The target was a DUF6252 family protein from Mucilaginibacter.

Target sequence: MKKNLLLLSVLFLFLTACGKKDCCVMPKQPFITAEKNSAHWTADPTSSTLVGDTVAIFGTNFSTTLEETLTLQFKASAPGKYTLKGKQAWYYNTIGRDVIVSEYQLDDTFANSVEITAFNKDSNVIAGTFSVKLKHTYPSDKPASLQFLNGKFQIQLHKYK

Starting minibinder: FYLLPHLNFLEAALEDATDPETMKAIRQMLREVISRIIREKRFPKKYREMLEELEENVETMDPPELERVVRFLMRILRRRW

Predicted starting complex, target first:
């Protein structure tokens, strides 16, 4: 009787102090943000993935009239600054999520980079900043370039083993 | 889970992948992509058996075969059925 009452009291204290989700710091929602050609930009990064040491950050936005996807991919296993070039970044617009109607590829003349400020290998949470410039490749009637400056992210990557 | 970003990633990753562990992860991702297409997308009945066979055989495909599968799946996604 006394033993069970004491056990309940200890359990209750744990629940009220820091044993419940409501009394502890909630995990932050994943995010990716930037200034896209000087305008505030946000996207959904939840499809981002990890294969071996290769990080793929996907920022998608399907709530706009013209859907958009920014992709950044690079090999990284630790915090640090990583230069991006070639096919390490893309931006494209779609209809119905899958029909590409415009594409931009990385402008290698810009100092394209990602800086990883935290990489938790147990939880696969990655955080950092990015700055990239992309040039239009299809079709010819779209803006010639896109700059994503002051990019920031905090993402839980889906790891494939 | 968004199919097109993963397919674009797989296309690029297959150009550079050389180690068995990375190749195993690539095949697992591609298998999941195929599985989701079968479940979530509309396509002619004649492609269902092909997609199911591709899903089963991804583990034994070499990199050129995997690249052809990725490109085929991108065409499947872009078609209006």

All structures and effects on binding described here were computed by a structure prediction model, and none was measured in a laboratory.

## Round 1: E32L

The starting design served as the first incumbent, the design to beat. Its E32, in helix 2, hydrogen bonded to the target's Y160 and was replaced by leucine. The edit was predicted to destabilize the complex.

L32 only grazed Y160, although the binder's D16 gained a salt bridge to the target's K75. Leucine's side chain cannot hydrogen bond, and it apparently offered too little packing in exchange. E32 stayed.

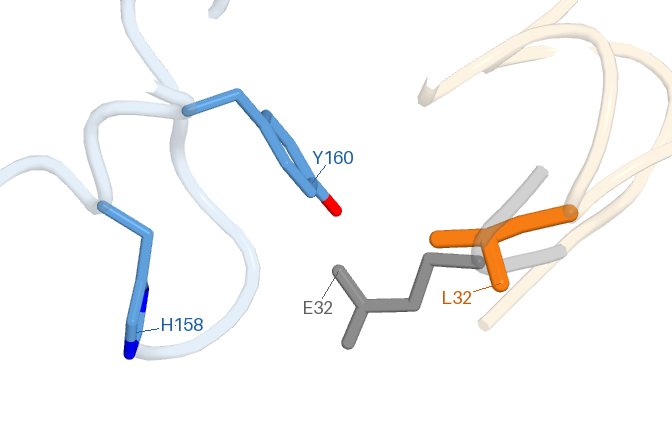
E32L beside the target's H158 and Y160, with the old side chain in gray, the new one in orange and target residues in blue. Dashes in these pictures mark polar contacts in a single prediction; the discussion ignores those that don't recur across predictions.

## Round 2: F9Y

F9, in binder helix 1, packed against the target's V51, T54, A56 and Q73. With tyrosine in its place, the design came out behind in the prediction.

Y9 kept those contacts and added hydrogen bonds to the backbone of V51 and T54. A hydroxyl must shed water to enter an interface, and the new bonds may not have repaid that cost. Phenylalanine was retained.

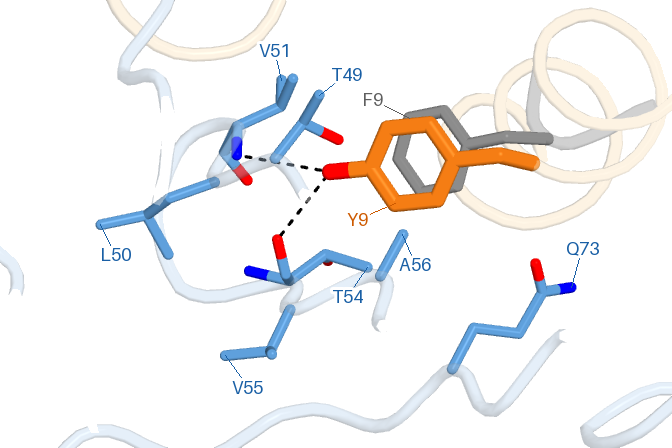
F9Y among the target's V51, T54, A56 and Q73.

## Round 3: E15W and L77H

The binder's E15, in helix 1, brushed the target's K87, while L77, in helix 4, packed against the target's D98. Making them tryptophan and histidine gave a poorer predicted binder, and both edits were dropped.

W15 found no lasting contact. H77 hydrogen bonded to the side chain and backbone of D98, which also drew salt bridges from the binder's R42 and R80. However, the binder's L4 lost its packing on D98, and E32 lost its bond to Y160. Gains around one aspartate may have come at the expense of the wider fit, though neither edit could be blamed individually.

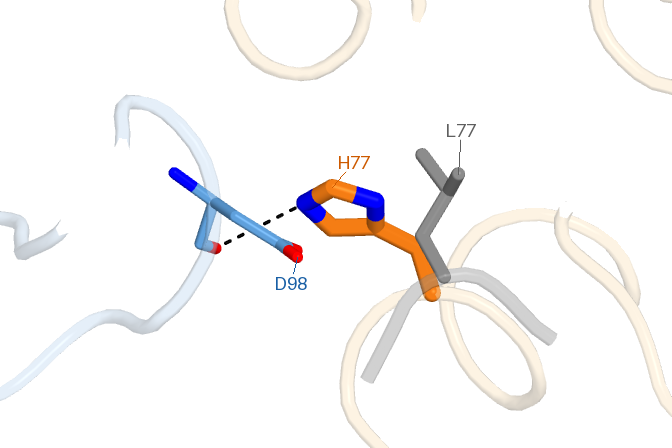
L77H beside the target's D98, with the old binder laid onto the new pose.

## Round 4: P5R and N8D

In binder helix 1, P5 rested on the target's F58 and N8 on the target's W90. They became arginine and aspartate, a combination predicted to be deleterious.

The model could no longer place the binder reliably, leaving no new contacts to interpret. A long side chain at position 5, or new charges against this aromatic surface, could have been responsible. The incumbent stood.

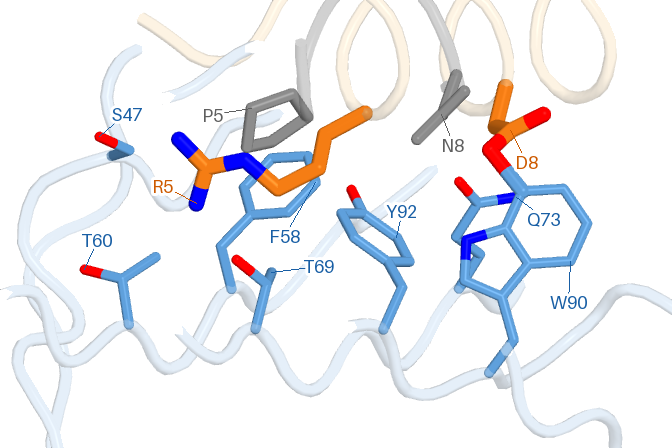
P5R and N8D with target residues including F58, W90 and Y92.

## Round 5: Y2P

Y2, in the binder's N-terminal loop, lay against the target's S47, T60 and F62. When it became proline, the modelled interface improved.

P2 kept S47 and T60, left F62, and reached the target's F58 and T69. Elsewhere, the binder's Q28 gained a hydrogen bond to the backbone of the target's K161, while L4 lost contact with D98. The compact ring probably sat closer to the target's strands and may have stiffened the approach to helix 1. This design became the incumbent.

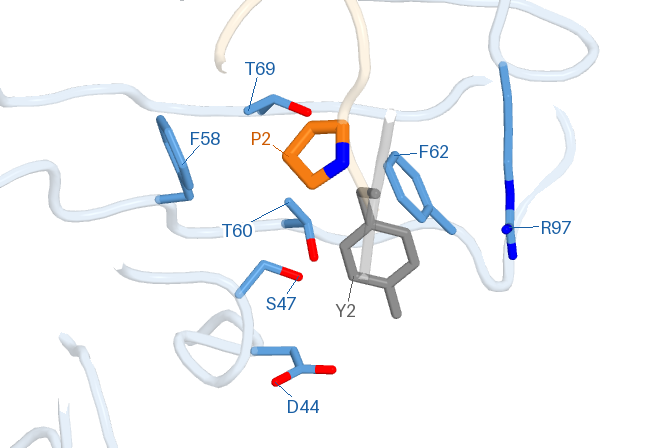
Y2P near the target's S47, F58, T60, F62 and T69.

## Round 6: F1S and T22V

The binder's first residue, F1, lightly touched the target's S47, F62 and Y160, and T22, in helix 2, skimmed the target's V51 and G52. Serine and valine at these positions put the design behind in the prediction.

S1 only brushed S47, and V22 remained as marginal as threonine. The binder's N8 gained a backbone hydrogen bond with the target's Q73, but P2 came off F58, M29 came off the target's T49, and Q28 lost its bond to K161. These scattered losses suggested a shift in fit that could not be assigned to either edit. Neither was kept.

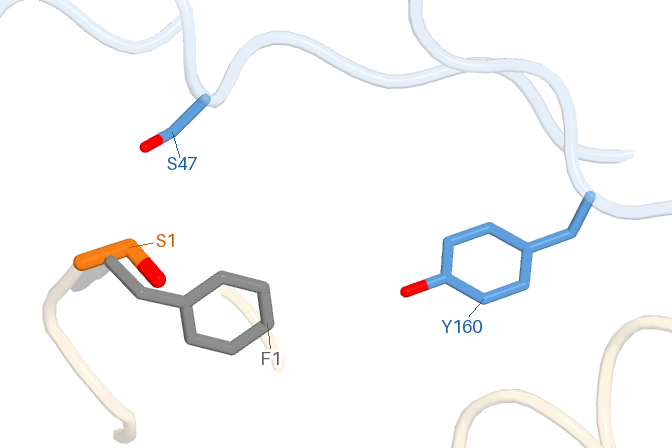
F1S near the target's S47 and Y160.

## Round 7: P5G

In the incumbent, P5 packed against the target's F58 and Y92. Replacing it with glycine was predicted to stabilize the complex.

The backbone of G5 hydrogen bonded to Y92. The binder's L4 gained packing on the target's W90 and D98, and its K41 bonded to the backbone of the target's G96. Removing proline's ring frees a backbone NH and clears space, which plausibly let helix 1 settle against the aromatic residues. The edit joined Y2P in the incumbent.

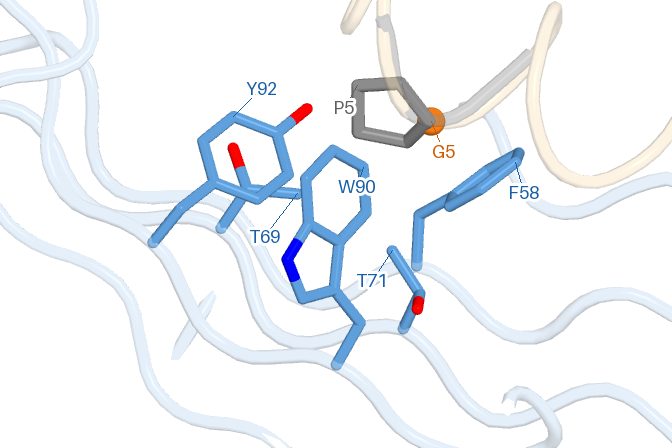
P5G facing the target's F58, W90 and Y92.

## Round 8: L4H and G5A

L4, in binder helix 1, packed against the target's W90, Y92, D98 and I100, next to the bond between G5 and Y92. Histidine and alanine at these positions were together predicted to be neutral, so the incumbent remained.

H4 preserved leucine's contacts and bonded to the backbone of D98. A5 kept the Y92 bond while packing on F58 and Y92, so a methyl group seemed to fit. Possibly offsetting these gains, the binder's E40 approached the similarly charged D98, and K41 lost its bond to G96.

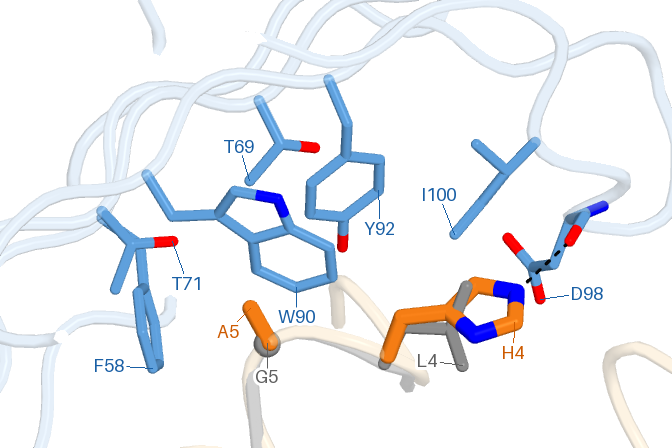
L4H and G5A with the target's F58, W90, Y92, D98 and I100.

## Round 9: K24R

K24, in binder helix 2, lay against the target's K161. Exchanging it for arginine left the predicted binding essentially unchanged.

R24 packed on K161 too, and P2 picked up contact with S47. One long, positive side chain apparently served as well as another, and the edit was not adopted.

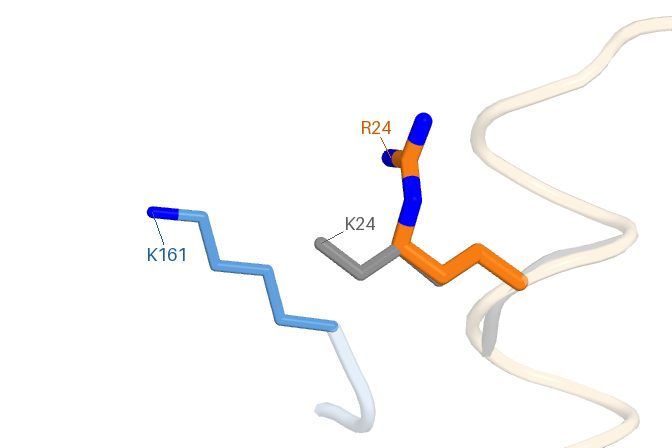
K24R next to the target's K161.

## Round 10: F1S and G5A

This round paired serine in place of F1, which grazed the target's S47, F62 and Y160, with alanine in place of G5, whose backbone bonded to Y92. The design came out level in the prediction and was set aside.

S1 made only faint contacts, while A5 held the Y92 bond and packed on F58. The binder's H6 bonded to the backbone of S47, P2 traded T69 for S47, and the bond from K41 to G96 disappeared. Alanine again looked acceptable. F1S was evidently tolerable in this setting, which cast some suspicion on T22V in round 6, although the incumbents differed.

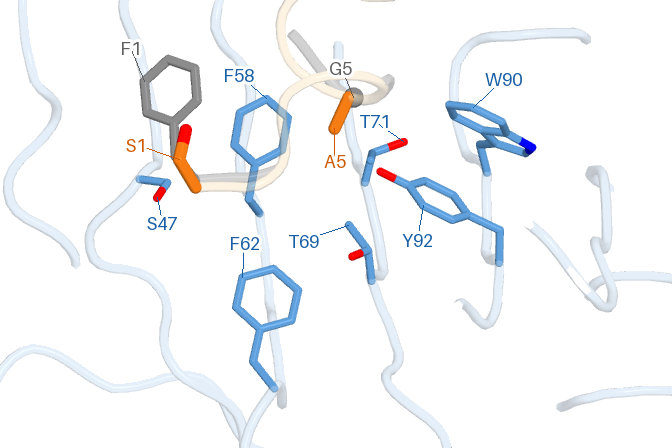
G5A and F1S with the target's S47, F58, F62 and Y92.

## Round 11: L4N and E11D

Two residues of binder helix 1 changed: L4, which packed on the target's W90, Y92, D98 and I100, and E11, which barely reached the target's K87. With asparagine and aspartate, the modelled interface neither improved nor deteriorated.

N4 packed on W90, Y92 and I100 and bonded to the backbone of D98, whereas D11 had no stable partner. The contacts of F9 with T49 and K41 with G96 were lost. Position 4 seemed able to exchange some hydrophobic character for a hydrogen bond. The incumbent was retained.

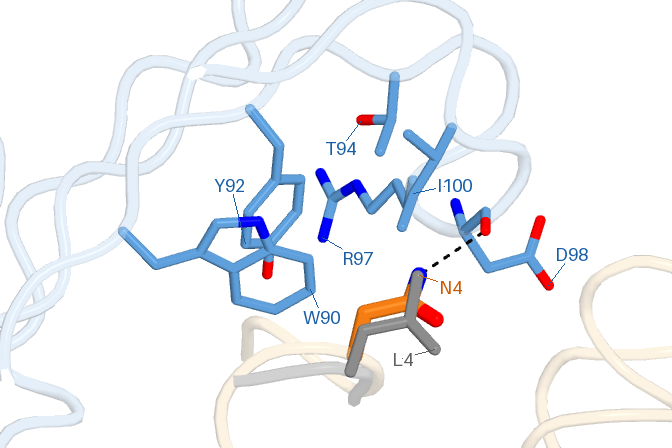
L4N among the target's W90, Y92, D98 and I100.

## Round 12: N8T and R80F

The binder's N8 hydrogen bonded to the target's Q73 and packed on W90, while R80, in the C-terminal loop, had no consistent target contact. Threonine and phenylalanine here were predicted to destabilize the complex.

T8 kept W90 but lost the Q73 bond, and F80 found no partner. A short, branched threonine may have suited this helical site poorly, or an exposed phenylalanine may have been a liability. The causes could not be separated, and both edits were discarded.

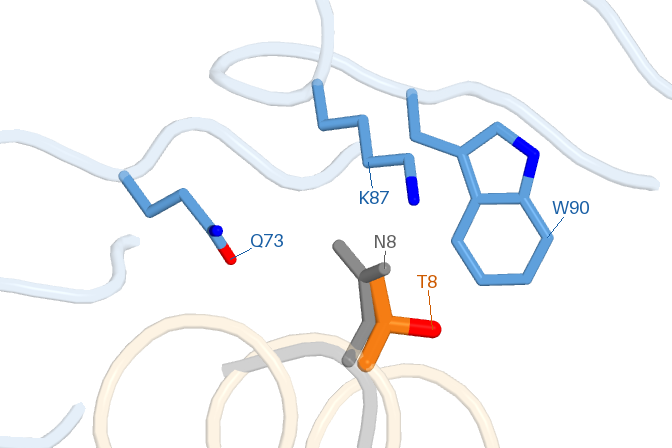
N8T near the target's Q73, K87 and W90.

## Round 13: E11Q

Glutamine replaced the binder's E11, removing a negative charge that only just touched the target's K87. The predicted effect was neutral.

Q11 made no persistent contact, suggesting that the glancing encounter with K87 had contributed little. E11 stayed.

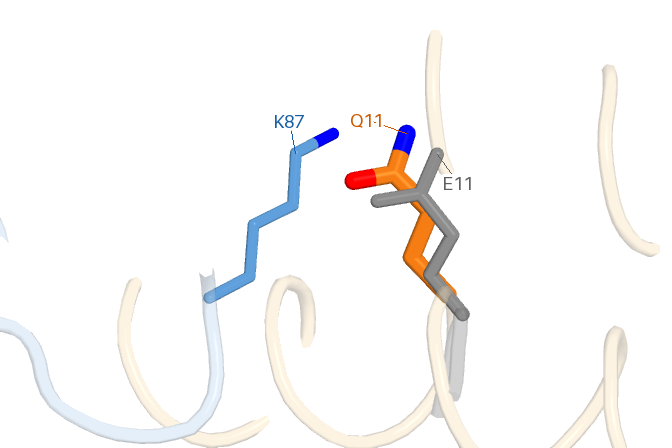
E11Q near the target's K87.

## Round 14: L4W and N8M

The binder's L4, against the target's W90, Y92, D98 and I100, became tryptophan, and N8, against Q73 and W90, became methionine. The result was neither a better nor a poorer predicted binder, and it was not carried forward.

W4 kept leucine's partners and bonded to the backbone of D98. M8 packed on W90 without bonding to Q73, so that bond appeared dispensable, at least alongside W4. F9 lost T49, K41 lost G96, and the binder's R78 lost a salt bridge to the target's E103. The extra bulk seemed to fit without any net benefit.

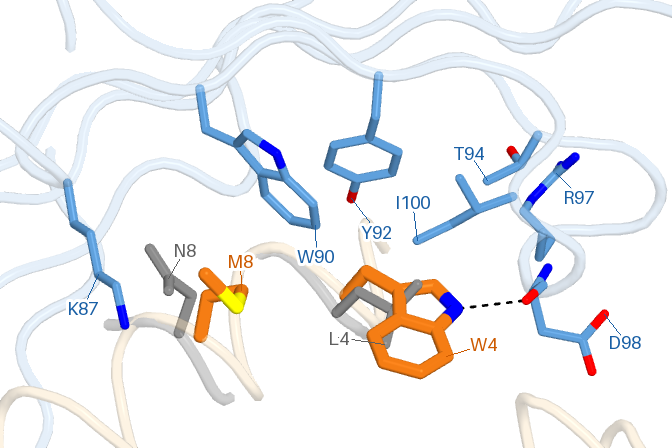
L4W and N8M with the target's W90, Y92, D98 and I100.

## Round 15: K41R

K41, in a binder loop, packed on the target's D98, formed a salt bridge with it and bonded to the backbone of G96. An arginine version tied with the incumbent in the prediction.

R41 kept both interactions with D98 but not the bond to G96. The positive charge probably mattered more than that bond. Lysine remained.

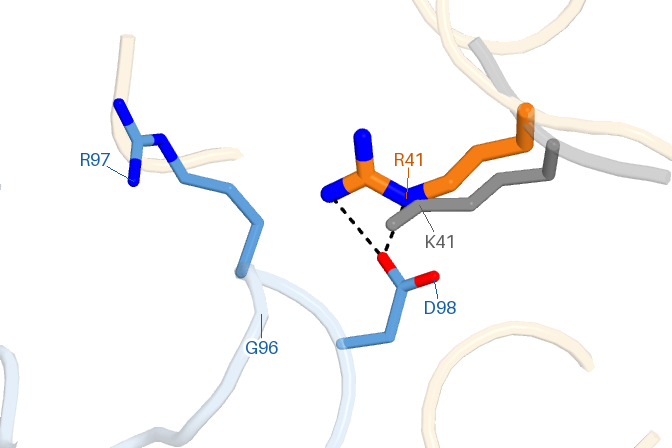
K41R beside the target's G96, R97 and D98.

## Round 16: K24S

The binder's K24, resting on the target's K161, was shortened to serine. This was predicted to be neutral and was not kept.

S24 replaced the packing with a hydrogen bond to the backbone of K161. Taken with the arginine variant, this suggested little preference for size or charge at position 24.

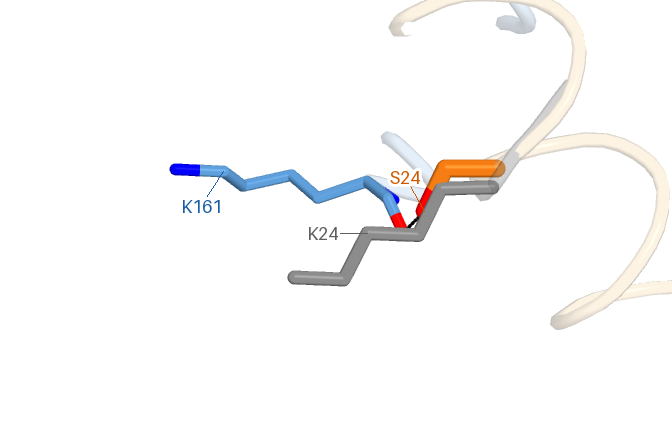
K24S next to the target's K161.

## Round 17: F1E and A13M

The binder's F1 skimmed the target's S47, F62 and Y160, and A13, in helix 1, had no regular target contact. Glutamate and methionine at these positions brought the design out ahead in the prediction.

E1 hydrogen bonded to S47, and M13 packed on the target's V51 and T54, extending the patch used by F9. H6 bonded to the backbone of S47 and P2 traded T69 for S47, while L4 lost W90 and K41 lost G96. Both edits gave an underused position a plausible partner, but neither was tested alone, so the credit could not be divided. Both entered the incumbent.

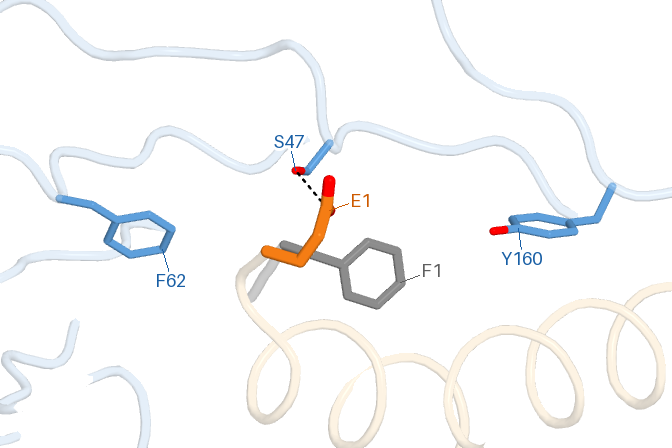
F1E near the target's S47, F62 and Y160.

## Round 18: K24R

In the new incumbent, the binder's K24 only brushed the target's K161. Arginine was substituted, and the modelled interface held steady.

R24 made equally slight contact, consistent with a position on the rim of the interface. Lysine was retained.

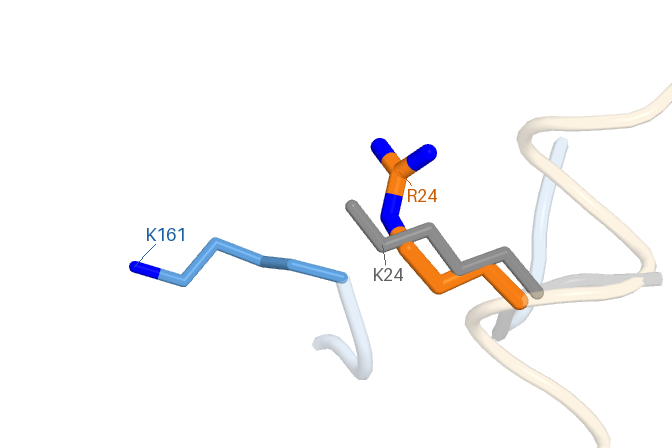
K24R near the target's K161.

## The final design

The best design carried F1E, Y2P, P5G and A13M. It was a far better predicted binder than the starting design, and its interface was modelled with confidence.

Final sequence: EPLLGHLNFLEAMLEDATDPETMKAIRQMLREVISRIIREKRFPKKYREMLEELEENVETMDPPELERVVRFLMRILRRRW

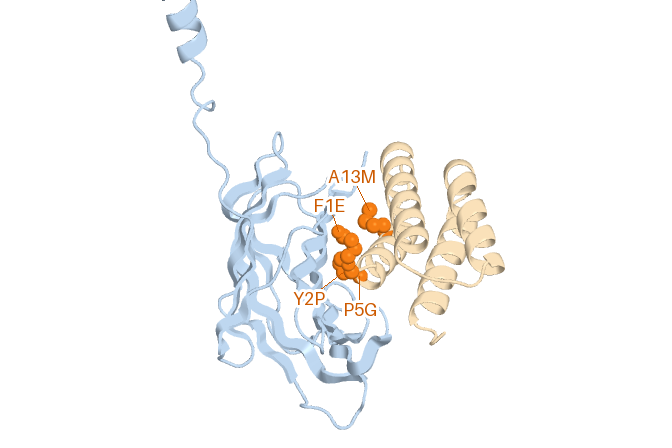
The whole final complex, with the target in pale blue, the binder in pale orange and side chains that differ from the start as orange spheres.

The predictions favored a binder whose N-terminus and first helix lay close against the target's strands. At position 2, they preferred proline to tyrosine against the target's S47, F58 and T60. At position 5, they favored a very small residue whose backbone could bond to Y92: glycine, with alanine tolerated in paired edits. F9 and M13 supplied hydrophobic packing around the target's V51 and T54, while E1 and H6 bonded to S47. Binder position 4, against Y92, D98 and I100, accepted varied side chains in paired edits, and position 8 packed on W90 as asparagine or methionine.

In helix 2, the binder's A25, Q28, M29 and E32 gathered around the target's Y160, with hydrogen-bonding glutamate preferred to leucine at position 32. The target's D98 was met by L77 and by lysine or arginine at position 41, and E103 by the binder's R78. Binder positions 11 and 24 appeared to matter little.

The predictions argued against proline at position 5, a hydroxyl on the ring at position 9, and giving up the hydrogen bond at position 32. They also disfavored the pairs E15W with L77H, F1S with T22V, and N8T with R80F, while P5R with N8D left no reliable pose. Extra hydrogen bonds did not by themselves make a better predicted binder, and the favored designs appeared to combine them with a close fit.